# Nanobody variants against ribosomal protein bS16

The target is small ribosomal subunit protein bS16 from Bdellovibrionota.

Target sequence: MAVSIRLSRQGAKKHPQYLIVAVDSQSKRDGEYLEKLGHYYPKAKTQAEKIEINAEALKAWQAKGAQLSQTVGQLVKTLAK

Starting nanobody (VHH), numbered sequentially along the chain: QVQLVESGGGLVQAGGSLRLSCAASGRTDSILAEGWFRQAPGKEREFVAVVLLINGDTDYAHSVKGRFTISRDNAKNTVYLQMNSLKPEDTAVYYCAVLRPDRSGRLRWYWGQGTQVTVSS

Computed backbone of the complex, before any changes:
Amino acid sequence: MAVSIRLSRQGAKKHPQYLIVAVDSQSKRDGEYLEKLGHYYPKAKTQAEKIEINAEALKAWQAKGAQLSQTVGQLVKTLAK
Amino acid sequence: QVQLVESGGGLVQAGGSLRLSCAASGRTDSILAEGWFRQAPGKEREFVAVVLLINGDTDYAHSVKGRFTISRDNAKNTVYLQMNSLKPEDTAVYYCAVLRPDRSGRLRWYWGQGTQVTVSS
């Protein structure tokens, strides 16, 4: 099973928020995910408030070789800078 | 909770090379990214390089791209920075850092103590 970690849009049109989710890369159905890992709040005031991630879930998916989507990878690299 | 120990710094002539190492211990689970930052006297700490633990993807500051390489040994929880073609402007204290969630789930950088790199002409 190939698993991807990606953003899932939610929230209002002028108040975007995202779920960070693990999904089966082979799944053809939209909107379903294997596990909610956390949230991304692009309009939060501080970097610490922009992203919330369940540490235990992240550890489990890292151990299974989950891959970041291009969008999530770019987000994480931006937070590094 | 997480402890980072840098090593490998020192004095080197321009054009030379150094390899920095950073060993992580303690709370080393759930790390999203590991990176290197540097701070020269009188300047703000700046980004140098990062590697994503999930997929191994990397990124670099413009000033070091093509000269520095970040890599990771997962078995040893150790990240490296290979620095080639060193210039005097690379002189700085180099800090290893990891990005991981704290107990409330918020992402934070955790820092090592730094290692001095001095490049003489």

All structures and binding outcomes here are computed predictions, and none comes from an experiment.

## The CDR1 and CDR2 contacts

When I31D/L32I/I54N/D59K is introduced into the starting nanobody, the predicted complex is much weaker. In the starting design, the backbone of CDR1 residue I31 hydrogen-bonds to target Q62, and its neighbour L32 rests on target L58 and V76. In CDR2, I54 lies against target Q62, Q67 and L68, while D59 touches target K77 and forms a salt bridge with target K81.

The variant has no reliable pose, so its contacts are unknown. A lysine placed beside the target's lysines would plausibly turn attraction into repulsion, but no one replacement can be blamed. The starting design remains the running best.

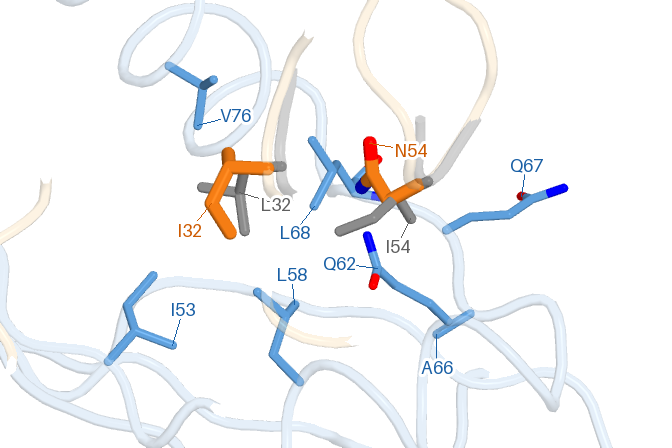
I54N and L32I, laid onto the earlier pose near target L58, Q62, L68 and V76, with old side chains in gray, new ones in orange and target residues in blue. In every panel, a dashed line is a polar contact in that particular model; the text counts only contacts that most of the models share.

## CDR3 and the target's C-terminal helix

The L99F form of the binder is predicted to grip the target more tightly. Leucine at this CDR3 position only grazes target V76, whereas phenylalanine reaches V76, L79 and A80, a nonpolar patch on the target's C-terminal helix. The larger, flat ring probably covers surface that leucine leaves open. The gain comes even though binder I31 loses its hydrogen bond to target Q62, and binder F47 and V50 leave target A80. L99F is carried forward.

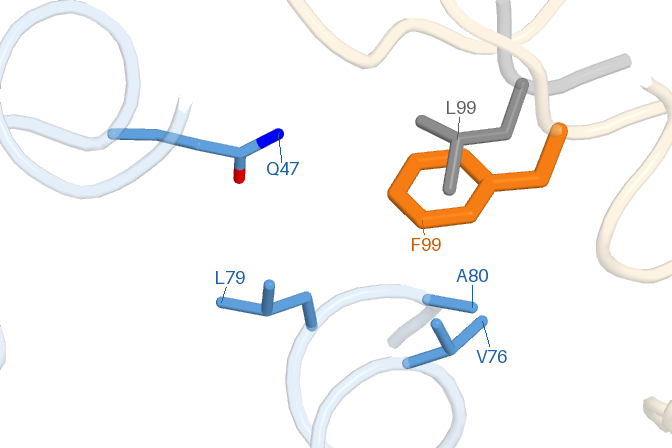
L99F beside target V76, L79 and A80.

Predicted binding, given W109S, rises sharply. The CDR3 tryptophan leans on target A80, while the serine hydrogen-bonds to the backbone of target L79, and the whole pose shifts. Binder A33 now meets target V76, and framework residues F37 and F47 meet target A80 and K77, respectively. In exchange, binder D29 leaves target K59, L32 leaves target V76, and L52 leaves target G73.

A likely reading is that removing the bulky ring lets the nanobody settle differently, with a small polar group reaching the end of the helix. W109S joins L99F in the running best.

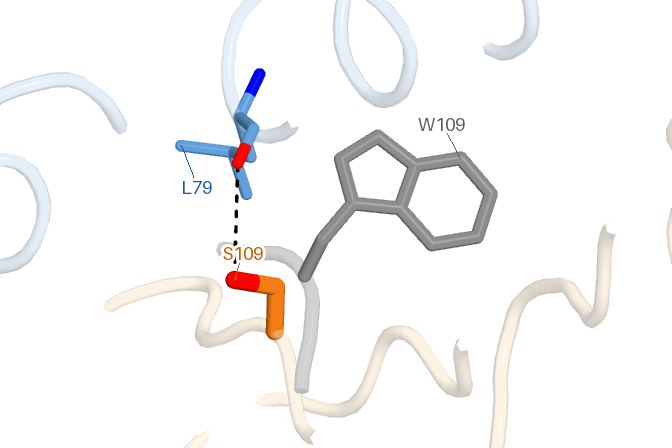
W109S near target L79, with the old binder laid onto the new pose.

When A33S/L107I/R108I/S109D is introduced, the modelled complex is far weaker. In the running best, A33 of CDR1 touches target V76. In CDR3, L107 pairs its backbone with target strand residue I51 and sets its side chain against target I51 and L79, R108 lies on target A48, and S109 bonds to the target's L79 backbone.

No dependable pose emerges for the variant. Aspartate may be unwelcome near the carbonyl oxygens at a helix end, and isoleucine branches closer to the backbone than leucine does, but these effects cannot be separated. The variant is dropped.

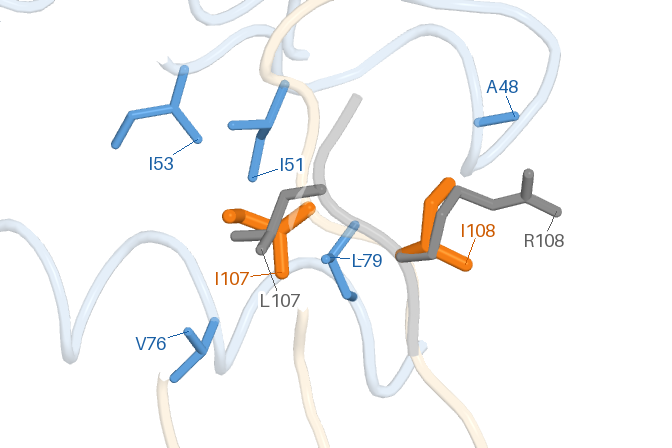
L107I and R108I, laid onto the earlier pose near target A48, I51, I53 and L79.

## Around target S69 and A48

The L52S/I54Q/N55H/R108L form is expected to hold the target much less tightly. In the current pose, CDR2 residue L52 contacts target S69 and V72, and I54 nestles among target L58, K59, Q62 and L68. Binder N55 touches target Q62 and hydrogen-bonds to target S69. The variant makes two nonpolar side chains polar, alters that hydrogen-bonding residue and removes the arginine beside target A48. It cannot be placed on the target with confidence, so the cause stays open, and the running best is unchanged.

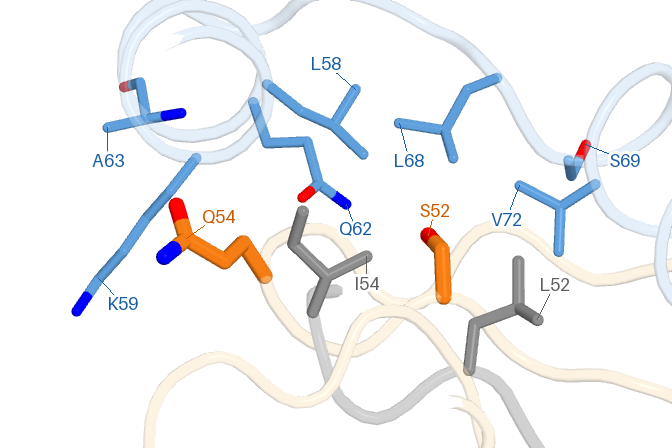
I54Q and L52S near target L58, Q62, L68, S69 and V72.

Computed binding, given D57E, drops steeply. Aspartate and glutamate at this CDR2 position both touch target S69 and hydrogen-bond to it, so the differences lie elsewhere. Binder N55 loses its own bond to target S69 and A33 leaves target V76, while P101 gains contact with target A55. The extra methylene may keep its partner only by displacing its neighbours, which shows how a replacement that preserves charge can still be costly. D57 stays.

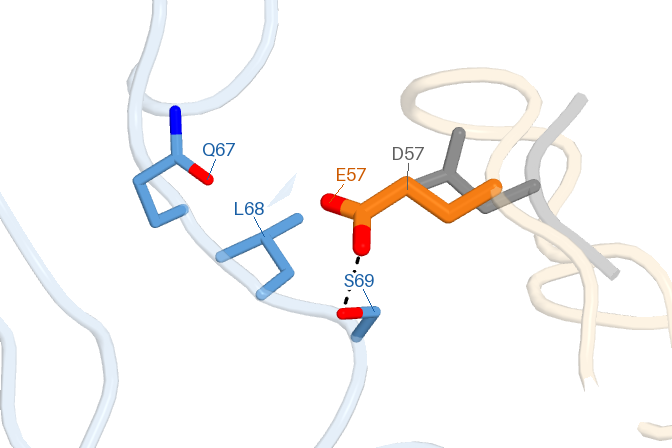
D57E beside target Q67, L68 and S69.

When L32W/P101E/L107I/S109F is introduced, the predicted complex is much weaker. Beforehand, binder L32 rests on target L58 and CDR3 residue P101 just brushes target A55, while L107 and S109 bond to the target backbone at I51 and L79. The variant yields no trustworthy pose. Phenylalanine has no hydroxyl to offer at position 109, and losing the proline may loosen CDR3, though neither idea is tested alone. None of these replacements is kept.

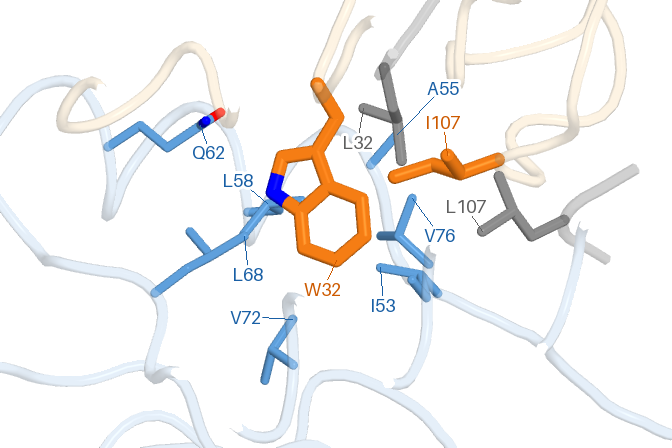
L107I and L32W near target I53, L58, L68 and V76.

The R108N form is modelled as gripping the target far less tightly. Arginine's long side chain lies against target A48, which the shorter asparagine scarcely reaches. Nearby, binder R106 loses its hydrogen bond to the backbone of target E49. R108 has no salt bridge here, so its length may be what helps hold this stretch of CDR3 in place. The arginine is retained.

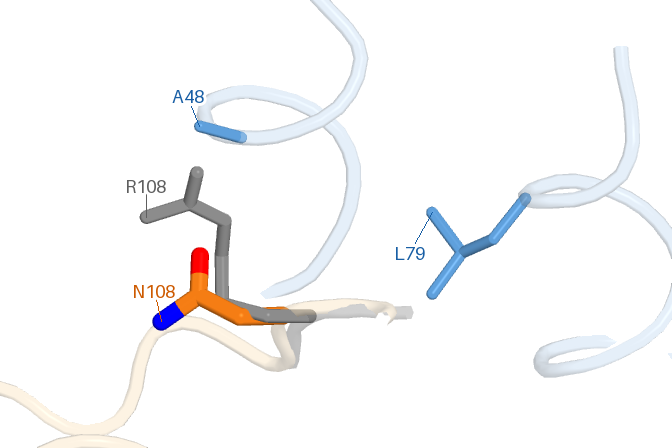
R108N near target A48 and L79.

Predicted binding, given N55G, falls a long way. The asparagine touches target Q62 and hydrogen-bonds to target S69, while the glycine makes no lasting contact, and the pose shifts. Binder D57 loses its bond to target S69, R106 loses its bond to the target's E49 backbone, and A33 leaves target V76. Binder P101 gains contact with target A55. The asparagine appears to steady this particular arrangement of CDR2, and nothing takes over when it alone is removed. The running best keeps N55.

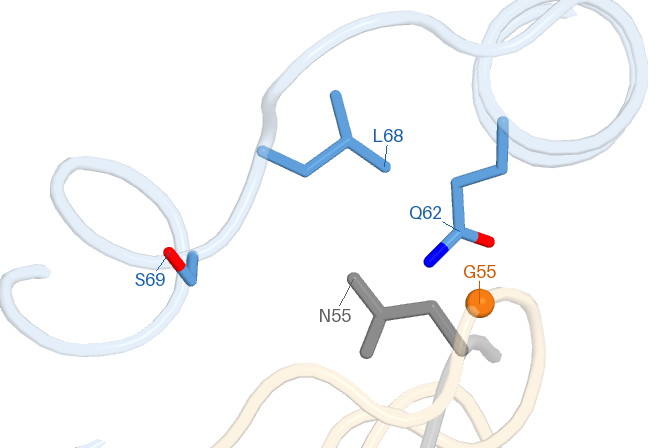
N55G near target Q62, L68 and S69.

## Across the three loops

When N55Y/R106D/L107I/S109W is introduced, the computed complex is far weaker. The running best uses N55 to bond to target S69, and L107 and S109 to bond to the target backbone. Its R106 bonds to the backbone of target E49 and lies along target E52. The variant has no credible pose. Aspartate at 106 would bring negative charge close to those glutamates, and tryptophan at 109 undoes an earlier gain. Either could contribute, and the set is discarded.

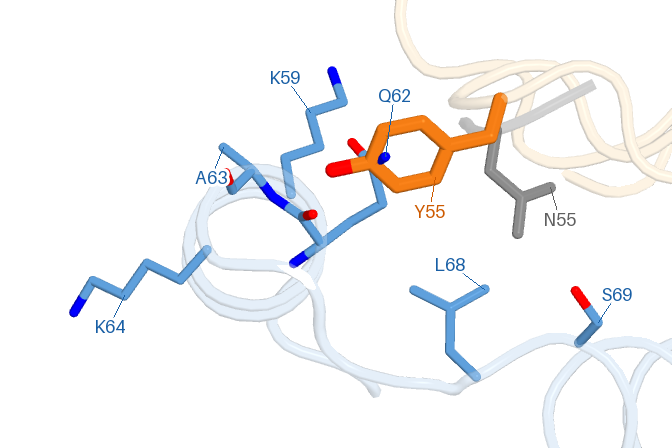
N55Y, laid onto the earlier pose near target Q62, L68 and S69.

The L52Y/D59E/R106K/R108M form is predicted to bind much less tightly. Before the change, binder L52 sits against target S69 and V72, D59 forms a salt bridge with target K77, and R106 and R108 engage the target around A48, E49 and E52. D59E and R106K preserve charge but alter reach and hydrogen-bond geometry, while tyrosine needs more room than leucine. With no reliable pose to inspect, the contacts cannot show which change matters. The running best stands.

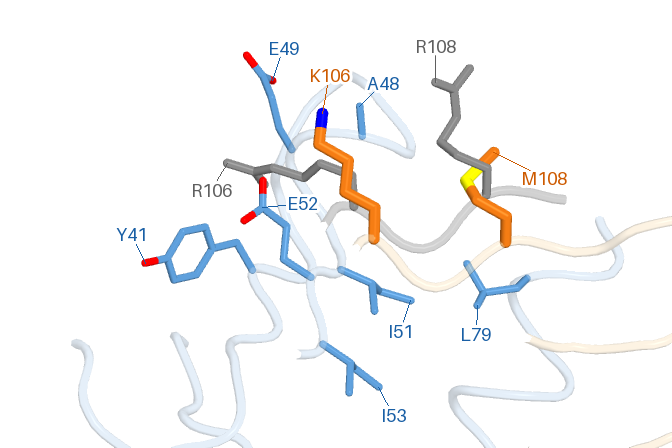
R106K and R108M near target A48, E49, I51 and E52.

Modelled binding, given L32W/L52A/I54P/D57S, drops sharply. Binder W32 extends the leucine's contact with target L58 to L68, V72 and L75. CDR2 gives up ground, however: A52 keeps only target V72, and P54 keeps only target Q62. Binder S57 trades the aspartate's bond to target S69 for contact with target L68 and a bond to its backbone.

Framework residues F37 and F47 reach target V76, and binder E44 forms a salt bridge with target K81. Meanwhile binder A33 leaves target V76, N55 loses its bond to target S69, and D59 loses its salt bridge with target K77. The new contacts apparently fail to repay these losses, and the variant is set aside.

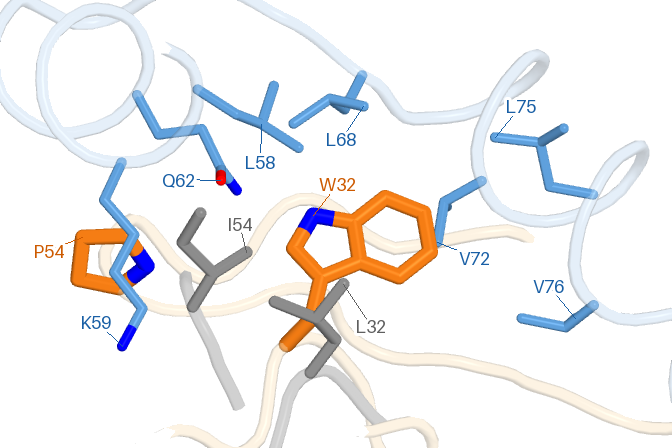
L32W and I54P among target L58, Q62, L68, V72 and L75.

When S30T/L32I/D59A/S109R is introduced, the complex is expected to be much weaker. In the running best, S30 of CDR1 only skims target K59, L32 contacts target L58, D59 pairs with target K77, and S109 bonds to the target's L79 backbone. The variant cannot be posed reliably. It removes a negative charge and adds a positive one near the target's lysine-bearing C-terminus, a plausible but unproven source of the loss. It is not carried forward.

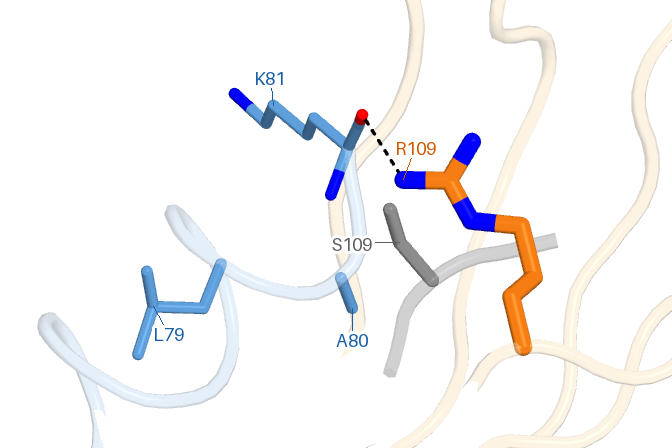
S109R near target L79, A80 and K81.

## The target's Q67–L68 loop and the helix end

The I31T/I54S/N55G/S109H form is predicted to grip the target more tightly. The pose shifts, and binder T31 makes a backbone hydrogen bond to target Q62, where I31 has no steady contact. Binder S54 gives up the isoleucine's contacts with target L58, K59 and Q62, but stays against target L68 and hydrogen-bonds to its backbone and to target Q67. Binder G55 also bonds to target Q67 through its own backbone, in place of the asparagine's contacts with Q62 and S69. Binder H109 touches target A80 and bonds to its backbone, one residue along from the serine's partner.

Elsewhere, binder D29 gains a salt bridge with target K59 and L32 reaches target L68. Binder A33, F37 and F47 leave target V76, A80 and K77, respectively.

N55G is harmful alone, yet here it belongs to an improved design. A small serine next to a flexible glycine may let CDR2 approach the target loop closely enough for backbone bonding, though no single replacement can take the credit. All four enter the running best.

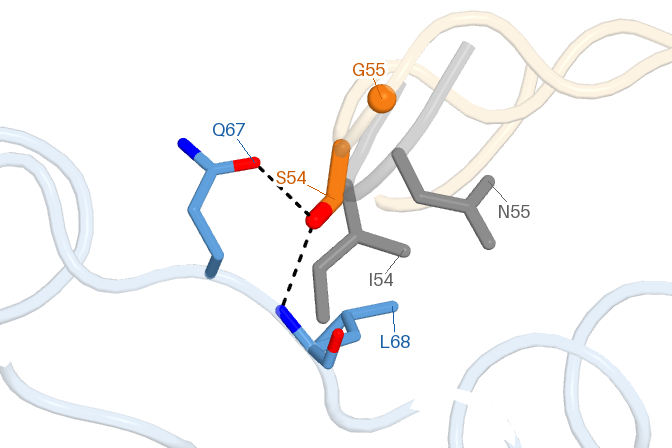
I54S and N55G beside target Q67 and L68, with the old binder laid onto the new pose.

Computed binding, given T58V, stays about level. Threonine and valine are similar in size and shape, and at this CDR2 position both only graze target K77. The hydroxyl seems to matter little to the interface. T58 is left in place.

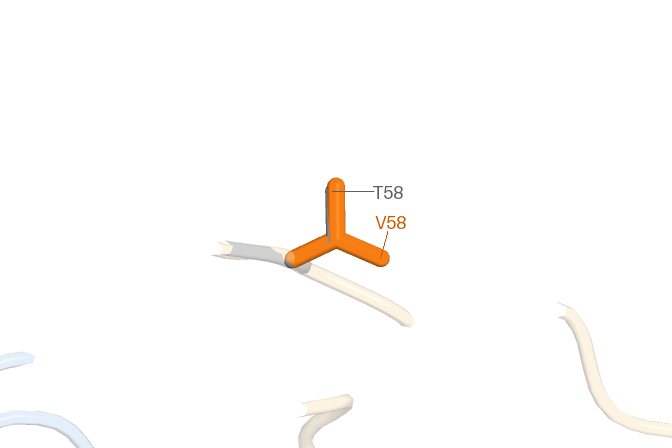
T58V, with no target residue close enough to be drawn.

When S54N/G55N/F99L/H109S is introduced, the predicted complex is far weaker. Binder N54 still bonds to target Q67 and touches target L68, but lacks the serine's bond to the L68 backbone. Binder N55 hardly reaches target Q67, to which the glycine bonds. Binder L99 keeps target L79 and A80 but loses V76, and S109 has no stable contact to replace the histidine's hold on A80.

Binder S30 gains contact with target L58 and a bond to the target's A55 backbone, evidently too little to compensate. The loss at 99 agrees with the earlier benefit of L99F, while the idle S109 suggests that a residue's value depends on the pose. The running best is unchanged.

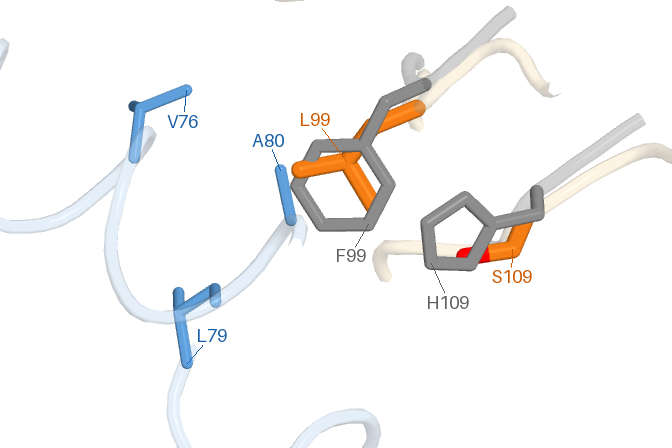
F99L and H109S near target V76, L79 and A80.

## The centre and rim of the interface

The A33L form is modelled as holding the target about as tightly as the running best. Alanine at this CDR1 position barely reaches target V76 and A80, while leucine rests against both and against target K77. Binder S30 also gains contacts with target A55 and L58 and a backbone bond to target Q62, while binder F37 leaves target K81. The contacts do not explain why this fuller fit brings no clear gain. A33 is kept.

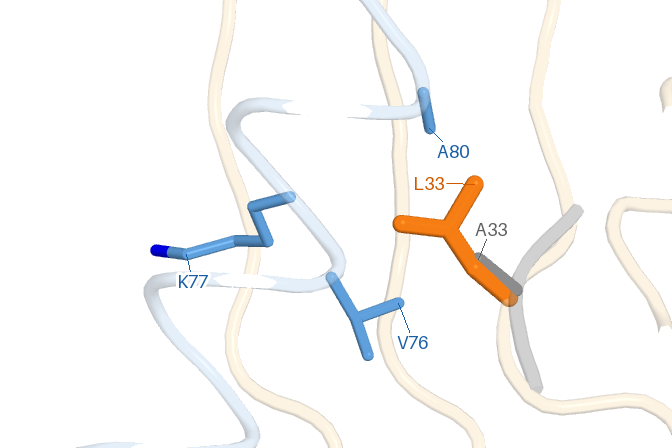
A33L beside target V76, K77 and A80.

Predicted binding, given T31Y/S54F/R106I/L107W, drops heavily. Binder Y31 loses the threonine's backbone bond to target Q62. Binder F54 lies against target L58, Q62 and L68 but cannot reproduce the serine's hydrogen bonds to the target loop. In CDR3, I106 contacts target A48, which the arginine only brushes along with E49 and I51, and W107 extends the leucine's contact with target I51 to I53.

Binder L32 also leaves target L68, and P101 leaves target L58. As a group, the hydrophobic replacements seem to trade well-placed hydrogen bonds and existing packing for less useful contact. The variant is dropped.

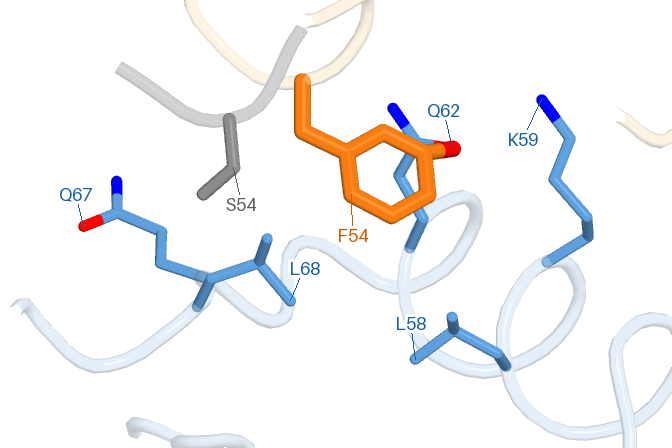
S54F among target L58, Q62, Q67 and L68.

When S104A is introduced, the computed complex is essentially no different. Serine and alanine at this CDR3 position both just skim target E52, so the hydroxyl probably contributes little to binding. The running best keeps S104.

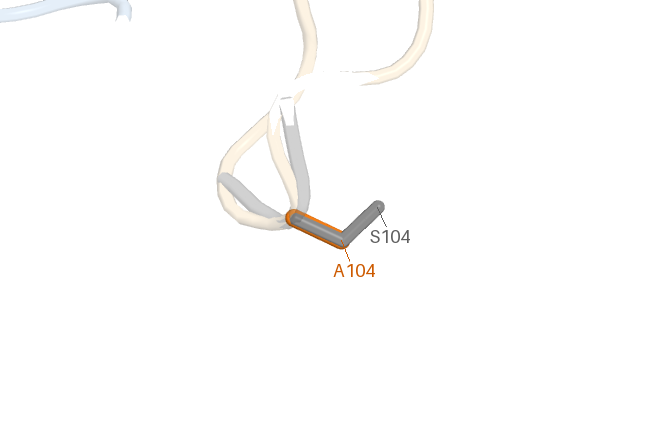
S104A, with no target residue near enough to be drawn.

## What this target wants from a binder

The best design overall carries I31T/I54S/N55G/L99F/W109H, with position 109 reaching histidine by way of serine. It is predicted to bind far better than the starting nanobody, and its interface is modelled with confidence.

Final sequence: QVQLVESGGGLVQAGGSLRLSCAASGRTDSTLAEGWFRQAPGKEREFVAVVLLSGGDTDYAHSVKGRFTISRDNAKNTVYLQMNSLKPEDTAVYYCAVFRPDRSGRLRHYWGQGTQVTVSS

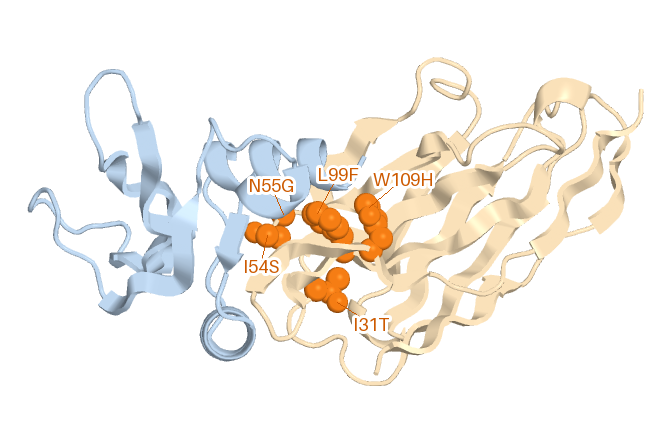
The whole final complex, with the target in pale blue, the binder in pale orange and the side chains that differ from the start as orange spheres.

The predictions favor nonpolar cover for the target's helices. Binder position 99 does better with phenylalanine than leucine, spanning target V76, L79 and A80. Around it, binder L32 meets target L58, L68 and V76, L52 meets target G73, V76 and K77, and P101 meets target A55 and L58. At the target's strand, binder L107 rests on I51 and the backbone of binder G105 pairs with I53.

At the edges, the predictions favor hydrogen bonds and complementary charge. Small residues at binder positions 54 and 55, serine and glycine together, fit the target's Q67–L68 loop, while the backbone of binder T31 bonds to target Q62. Position 109 suits a polar residue that can reach the backbone at the helix end, serine or histidine depending on the pose. Acidic binder residues answer the target's lysines: D29 pairs with K59, D57 with K77, and D59 with K81. Several of these roles rest on modelled contacts and grouped replacements, without a test of their own.

The clearest things to avoid are tryptophan at binder position 109 and, at least in the pose where they are tried, D57E, R108N and N55G on its own. Variants that remove the acid at binder position 59 or load the loops with bulky side chains also fare poorly, though always with other changes present. T58V and S104A at the rim make little predicted difference, and A33L shows that added contact alone need not improve predicted binding.